Designing a minibinder against Japanese eel prolactin

The target is prolactin, a pituitary hormone, from the Japanese eel Anguilla japonica. The site spans several helices and neighbouring loops, mixing hydrophobic patches with charged side chains.

Target sequence: VGLGDMLERASQLSDKLHSLSTSLTNDLDTHFPPMGKILMPRPSMCHTASLQTPHDKDQALRVPESELLSLARALLLSWNDPLLLLTSEAPTLSHPQNGVIYSKTRELQDQSNSLSSGLDRLIHKIGSSSKSLSPLPFQGGDLGSDKNSRLINFYFLLSCFRRDSHKIDNFLKLLRCRAAKQDRC

Starting binder, 66 residues long: DLSPEEFEKLAAKIKLRFYKRNEGRPQPPELADPDASLADLQRALREVAAADGGSEDSEDAYWRQQ

Modelled complex:
């Protein structure tokens, strides 16, 4: 399987991952009417903030392909523990649609695992000339015991994930574009 | 359940706890004060934003548009 085909598949998964995370935050926000803006985290409040990423497309295009791929992988893997926490907490959320939220959270975790496997294969295919970046540890233990705190923490973490999934999607689409040797990425 | 102000206070406290946990800094005294006003918590959040220098907001906005 060629590199271009692998990048096409990975970018389809990252697109789905971001789209699903957006759908999930929208579902949660129907219970928190007009509160979405006050719950939007600043980037520094997300546990992945210390992982330096390109500030824009021009900067991203100057990053070597293997390094940009490693950044995407490190960012995604930083969410393994939080996604497991969200999946375990979703069935007992005090939300009228918690069944749908649980189903989508499980799907999000499944899609994240699929993309992680794809990124591993991509890195192996490129050859390991880039140094491996370590994922960032998540130090939260649970969402709390109070029903309102649990909902807010769930939404907050999901909003952080949505932000990072969008970055991952953009990085993979740029890599796909560069592999296709297009004039403009 | 919670009034809009009570919800906003709780959200601010949760945000500040995440920020302090991620940065390893001491917790602001407003987190321990049950009488802290929304204005106090909002001021603490603005101090976080000022400490960030603003560049993260620009990066976040850029990638969000893509």
């Amino acid at each position: 399987v060629g590199l271009g085909d692998m990048l096409e598949r990975a970018s389809q998964l990252s697109d789905k991952l971001h789209s699903l995370s957006t759908s999930l935050t929208n579902d949660l926000d129907t219970h928190f009417p007009p509160m979405g803006k006050i719950l939007m985290p600043r980037p520094s409040m997300c546990h992945t903030a210390s992982l330096q990423t390109p500030h824009d497309k021009d900067q991203a295009l100057r990053v070597p392909e293997s390094e940009l791929l490693s950044l995407a992988r490190a960012l995604l893997l930083s969410w393994n523990d939080p996604l497991l926490l969200l999946t375990s907490e979703a069935p007992t959320l005090s939300h009228p649609q918690n069944g749908v939220i649980y189903s989508k959270t499980r799907e999000l975790q499944d899609q994240s695992n699929s993309l992680s496997s794809g990124l591993d294969r991509l890195i192996h295919k490129i050859g390991s000339s880039s140094k491996s970046l370590s994922p960032l540890p998540f130090q939260g233990g649970d969402l709390g015991s109070d029903k309102n705190s649990r909902l807010i923490n769930f939404y907050f973490l999901l909003s952080c994930f949505r932000r990072d999934s969008h970055k991952i999607d953009n990085f993979l689409k740029l890599l796909r574009c560069r592999a296709a040797k297009q004039d403009r990425c | 359940d919670l009034s809009p102000e009570e919800f906003e206070k709780l959200a601010a406290k949760i945000k500040l706890r995440f920020y302090k946990r991620n940065e390893g800094r001491p917790q602001p005294p407003e987190l321990a004060d049950p009488d802290a006003s929304l204005a106090d918590l909002q001021r603490a959040l603005r101090e976080v934003a000022a400490a960030d220098g603003g560049s993260e907001d620009s990066e976040d906005a850029y990638w969000r548009q893509q």

All structures and effects on binding described here come from computed models of the complex, and none is measured. Each trial alters the incumbent, meaning the best design so far, and is compared with it. Substituted residues always belong to the binder.

Is prolactin predicted to be bound less tightly after Arg21 to Leu and Asp52 to Trp? Yes, far less tightly. In the starting design, Arg21 in helix 1 rests against target Gln139, while Asp52 in helix 2 forms a salt bridge with target Arg42 and a hydrogen bond with target Ser44. A bulky, neutral tryptophan cannot replace that charge pair, which may explain the loss. The variant cannot be placed reliably, however, so its contacts are unknown.

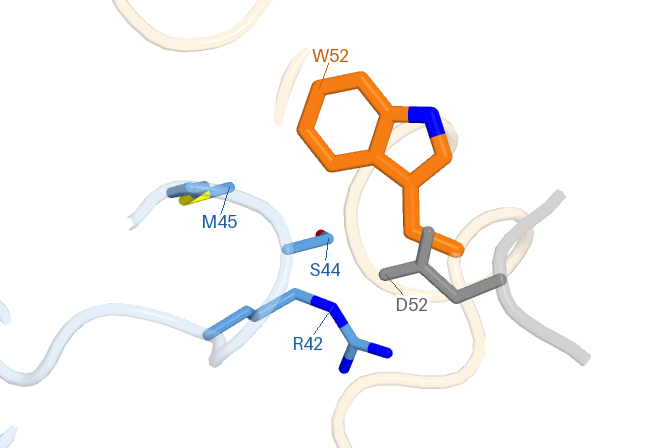
Asp52 to Trp, overlaid on the earlier pose, with the old side chain gray, the new one orange, and target Arg42, Ser44 and Met45 blue. Dashes in these pictures mark polar contacts in a single prediction; the text follows the consensus of the predictions, so the two can differ.

Would a variant with Phe18 to Ile and Asp57 to Asn be preferred over the incumbent? No, the incumbent is predicted to bind far better. Phe18 in helix 1 lies against target Phe156 and Leu157, and Asp57 in helix 3 makes another salt bridge to target Arg42. Isoleucine reshapes a hydrophobic contact and asparagine removes a charge. Either could matter, and no dependable model of the complex emerges to show how.

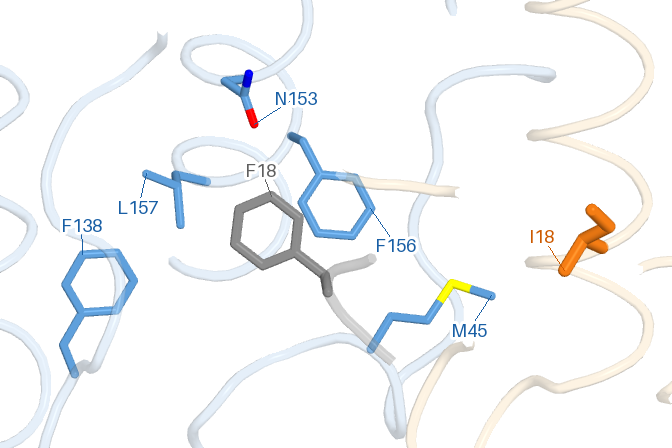
Phe18 to Ile, overlaid on the earlier pose, with target Met45, Phe156 and Leu157.

With Leu2 to Ser and Trp63 to Glu, would the binder be expected to hold prolactin more firmly? No, less firmly. Ser2 trades packing against target Asn148 for a hydrogen bond. Trp63 in helix 3 nestles among target residues including Pro54, His55, Lys167 and Phe171, whereas glutamate reaches only target His166, and the binder shifts. Losing the broad aromatic surface is the likelier cause.

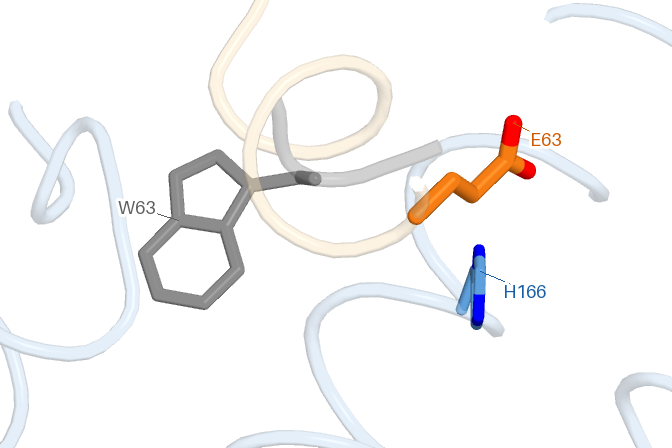
Trp63 to Glu near target His166, with the old binder laid onto the new pose.

Will Ala36 to Val and Arg46 to Asp loosen the predicted binding? No, they tighten it, and both are carried forward. Neither loop position 36 nor position 46 in helix 2 touches the target consistently, before or after, although binder Phe18 gains contact with target Met45. A more negative helix 2 might suit the positive target Arg42, but direct contacts do not explain the gain.

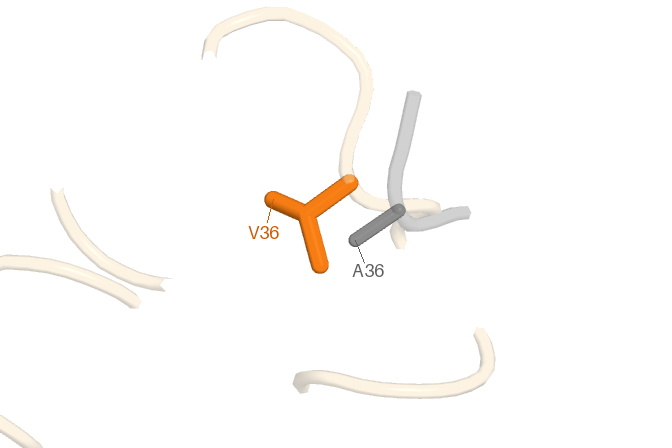
Ala36 to Val, with no target residue close enough to be drawn.

Does a variant with Lys15 to Leu and Trp63 to Tyr engage prolactin better than the incumbent? No, the two are predicted to bind about equally, so the incumbent stays. Lys15 in helix 1 lies along target Leu39, Met45 and Phe156 and hydrogen bonds to the backbone of target Ile38. Leucine loses that bond but packs against target Pro41, Met45 and Phe156. Tyrosine still meets target Lys167, Asn170 and Phe171, suggesting that another aromatic ring can do much of tryptophan's job.

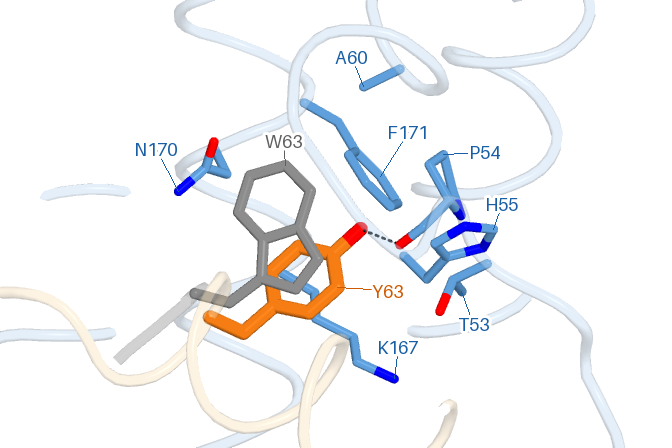
Trp63 to Tyr among target Pro54, Lys167, Asn170 and Phe171.

Would Glu56 to Gln and Glu59 to Arg give a firmer modelled hold? No, a weaker one. Both sit in helix 3. Gln56 keeps the contact with target Pro43 and adds target Ala49. Arg59 still touches target His55, but loses glutamate's hydrogen bonds to target Thr53 and His55 and its salt bridge to target Lys167. Reversing the charge beside that lysine is a plausible cause.

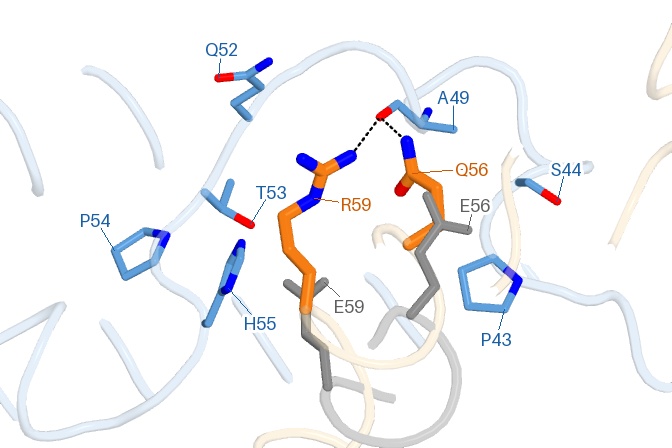
Glu59 to Arg and Glu56 to Gln, with target Pro43, Ala49, Thr53 and His55.

Is the target expected to be bound less tightly after Lys15 to Leu and Trp63 to Gln? Yes, far less tightly. Leu15 makes the same contacts as it does alongside Tyr63, but Gln63 leaves tryptophan's pocket, touching only target His166, and the binder shifts. The two Leu15 variants differ only at position 63, so the gap between them belongs to glutamine versus tyrosine. Since even a neutral polar side chain fares badly, the pocket appears to want a ring.

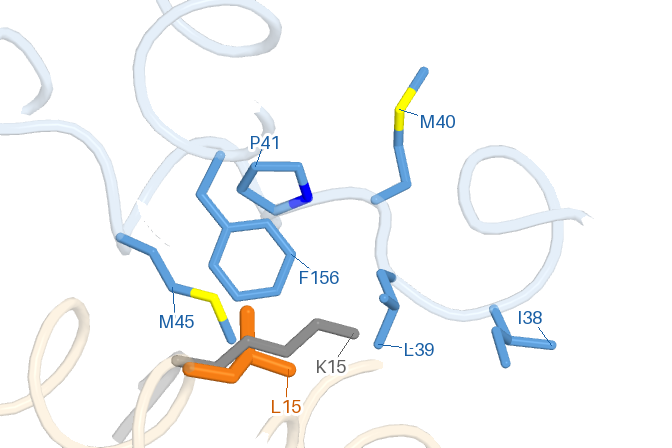
Lys15 to Leu beside target Ile38, Leu39, Pro41, Met45 and Phe156.

Would Phe18 to Ala with Gln27 to Phe be preferred over the incumbent? Yes, this variant is predicted to bind better and becomes the incumbent. Ala18 keeps contact with target Met45 and Phe156 while giving up target Leu157, and binder Ile14 now reaches target Phe156. Loop position 27 makes no lasting contact in either form. A smaller residue at 18 may let helix 1 settle more comfortably, though the two substitutions cannot be credited separately.

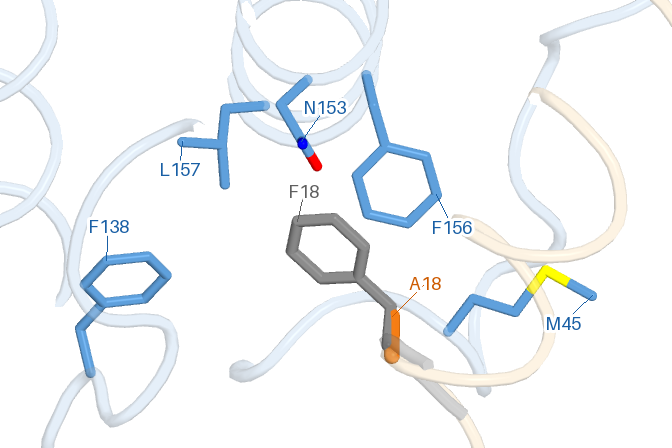
Phe18 to Ala, with target Met45, Phe156 and Leu157.

Given Asp1 to Gly and Lys15 to Glu, is the binder predicted to grip more firmly? No, far less firmly. In the incumbent, Asp1 forms a salt bridge with target Lys147, and Lys15 hydrogen bonds to the backbone of target Ile38 and Met40. Glycine has no side chain to pair, and glutamate cannot donate hydrogen bonds to backbone carbonyls. Both losses may contribute, but the variant's placement is too uncertain to tell.

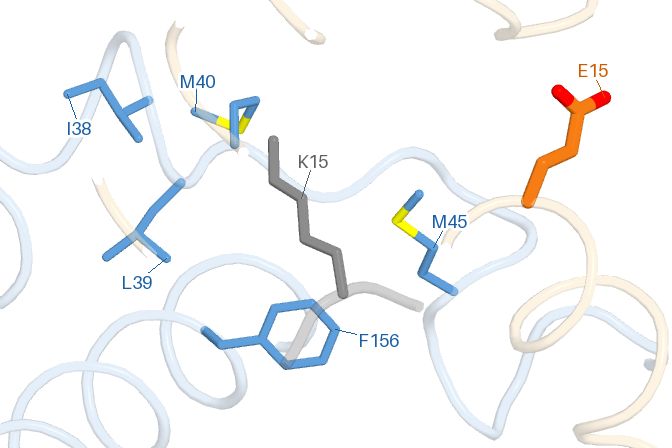
Lys15 to Glu, overlaid on the earlier pose, with target Ile38, Leu39, Met40 and Phe156.

Will computed binding weaken after Glu8 to Gln and Val36 to Ala? No, it stays about the same, and the incumbent is kept. Glutamine in helix 1 leans on target Ile38 as glutamate does, and position 36 still has no steady partner. Restoring Ala36 at no apparent cost hints that Asp46 accounts for the earlier gain, although Gln8 could mask an effect.

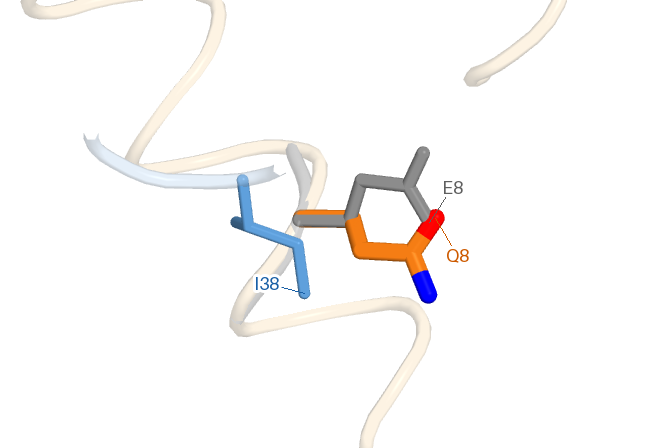
Glu8 to Gln beside target Ile38.

Is a variant with Lys15 to Ile and Leu45 to Phe the better partner for prolactin? No, the incumbent is predicted to bind far better. Ile15 still touches target Leu39 and Met45, but loses target Phe156 and the backbone hydrogen bonds. In helix 2, Phe45 presses against target Arg42 and Met45, where leucine only grazes the methionine. Leu15 seems tolerated without those hydrogen bonds, so isoleucine's branching near the backbone or crowding by Phe45 is a likelier explanation.

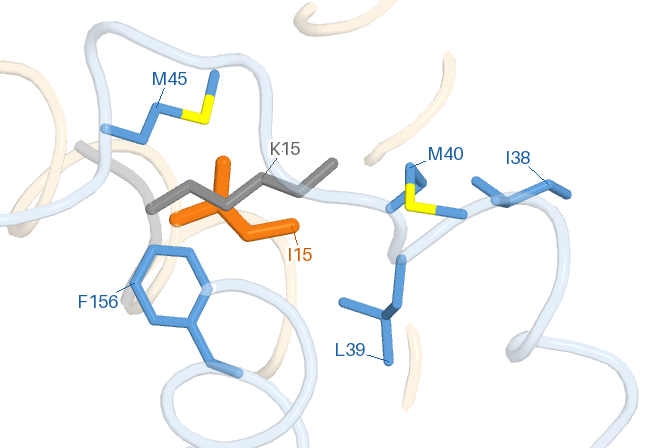
Lys15 to Ile, with target Ile38, Leu39, Met40, Met45 and Phe156.

Would the modelled hold be firmer with Tyr19 to Trp and Tyr62 to Ala? No, it is much weaker. Trp19 in helix 1 keeps the contact with target Ser44 and adds target Met45. Tyr62 in helix 3 covers target Asp56 and Lys57 and hydrogen bonds to the latter's backbone, whereas alanine only brushes target His55 and Asp56. Removing that ring probably does the damage, though Trp19 may share in it.

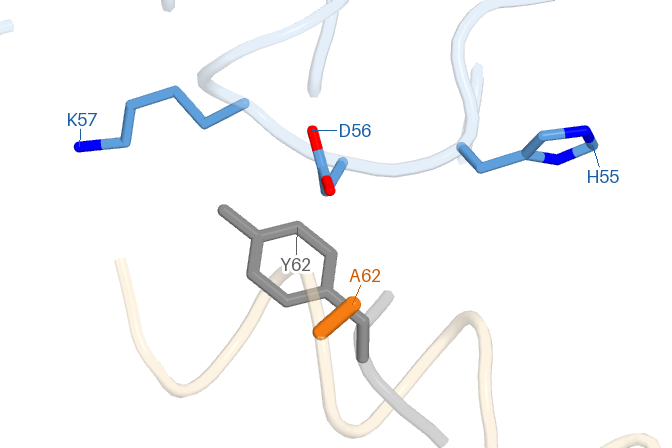
Tyr62 to Ala near target His55, Asp56 and Lys57.

Is prolactin predicted to be bound less tightly after Glu8 to Ile and Ala49 to Leu? Yes, less tightly. Ile8 has only a marginal contact with target Ile38, where glutamate rests against it. Leu49 in helix 2 keeps alanine's contact with target Arg42 and adds target Met45, but binder Asp52 stops packing against that arginine and binder Lys15 loses its bond to target Met40. The larger side chain may disturb the fit around it.

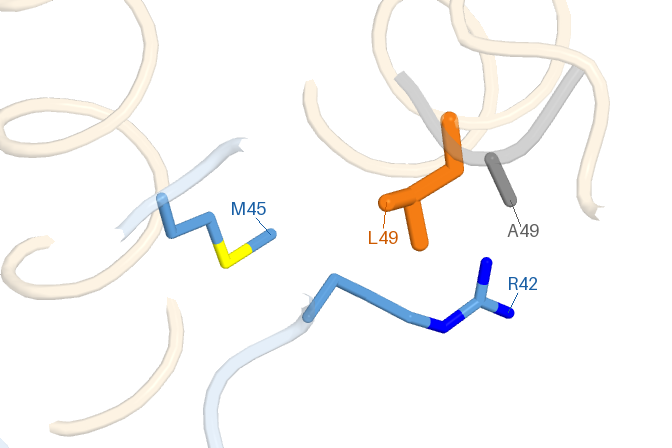
Ala49 to Leu beside target Arg42 and Met45.

Would a variant with Glu8 to Met and Glu56 to Ala be favored over the incumbent? Yes, it is predicted to bind better, and both substitutions are kept. Met8 only skims target Ile38, and Ala56 gives up the contact with target Pro43, so the contacts do not explain the improvement. Alanine and methionine both suit helices, and a steadier binder fold is one possibility.

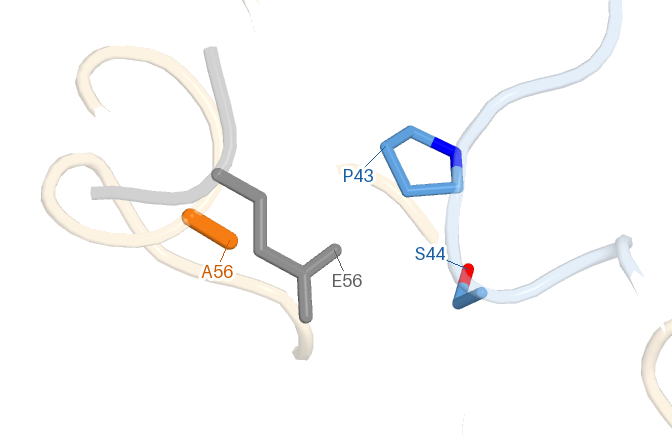
Glu56 to Ala, with target Pro43 and Ser44.

With Ala18 to Val and Trp63 to Glu, is the binder expected to hold on more firmly? No, far less firmly. It adopts a different pose, in which Val18 loses alanine's contacts with target Met45 and Phe156, and Glu63 lies outside tryptophan's pocket, near the likewise negative target Asp146. This fits the other losses of the ring at 63, although valine, a poorer helix former, may add to the harm.

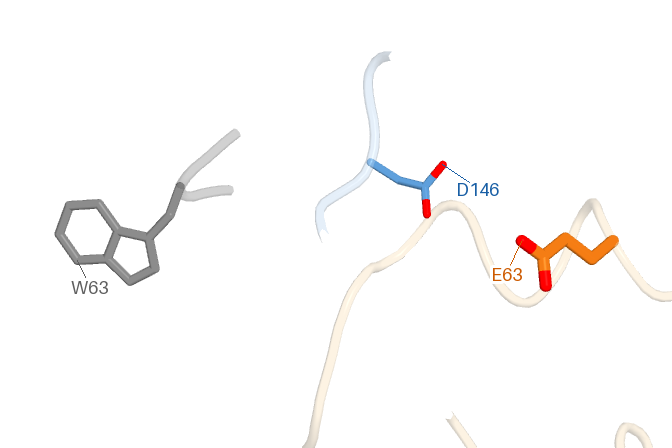
Trp63 to Glu near target Asp146, with the old binder laid onto the new pose.

Will Tyr19 to Leu and Ala49 to Ser make the predicted binding looser? Yes, it is looser. Leu19 still meets target Ser44, but Ser49 hardly reaches target Arg42, against which alanine packs. Elsewhere, binder Ala18 loses target Met45 and binder Glu59 loses its hydrogen bond to target Thr53. Serine's polarity and weaker helix preference may be responsible, but Leu19 cannot be excluded.

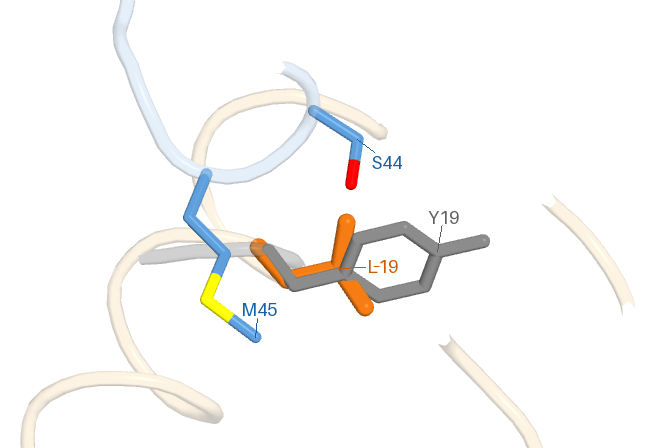
Tyr19 to Leu beside target Ser44 and Met45.

Would Leu2 to Phe with Tyr19 to Arg be preferred for engaging the target? No, predicted binding is about equal, and the incumbent remains. Phe2 rests on target Asn148 as leucine does, while Arg19 keeps the contact with target Ser44 and adds a hydrogen bond to it. Both positions seem able to accept quite different side chains, and an added hydrogen bond need not bring a net gain.

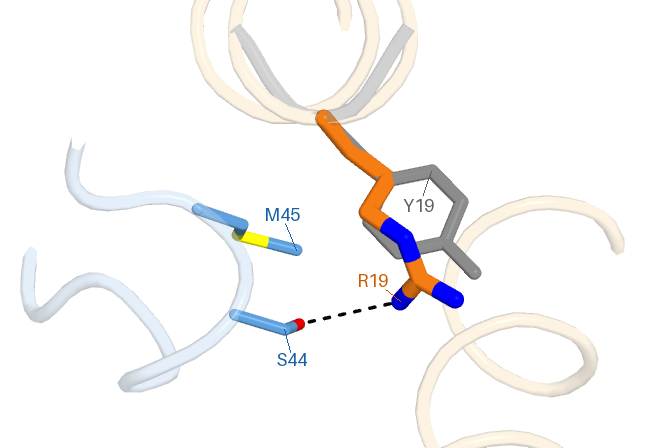
Tyr19 to Arg beside target Ser44 and Met45.

The best design overall carries Glu8 to Met, Phe18 to Ala, Gln27 to Phe, Ala36 to Val, Arg46 to Asp and Glu56 to Ala. It is predicted to bind far better than the starting design, and its interface is modelled with confidence.

Final sequence: DLSPEEFMKLAAKIKLRAYKRNEGRPFPPELADPDVSLADLQRALDEVAAADGGSADSEDAYWRQQ

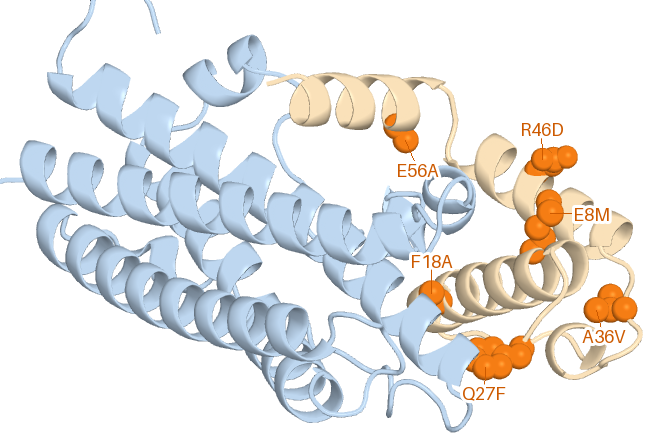
The whole final complex, with the target pale blue, the binder pale orange and side chains that differ from the start as orange spheres.

The predictions favor a binder whose helix 3 presents two aromatic side chains: Tyr62 against target Asp56 and Lys57, and tryptophan, or perhaps tyrosine, at 63 between target Pro54 and Phe171. They also favor acidic partners for the target's basic residues, with binder Asp52 and Asp57 at target Arg42 and binder Glu59 at target Lys167. Binder Asp60 pairs with target Arg163, though no trial tests it.

Along helix 1, the favored design lays Phe7, Leu10 and Ile14, also untested, across the hydrophobic surface around target Ile152. It keeps Lys15 reaching the target backbone, with leucine a possible substitute, and has small alanines at 18 and 49. Binder positions 2, 8 and 19 look more adaptable, and positions with little target contact are worth exploring, since every gain involves one.

Because substitutions come in pairs, most single-position lessons remain inferences. With that caution, the predictions argue against glutamate or glutamine at binder position 63, removing the ring at 62, glutamate or isoleucine at 15, losing the acidic partners of target Arg42 and Lys167, and extra bulk at binder positions 45 and 49.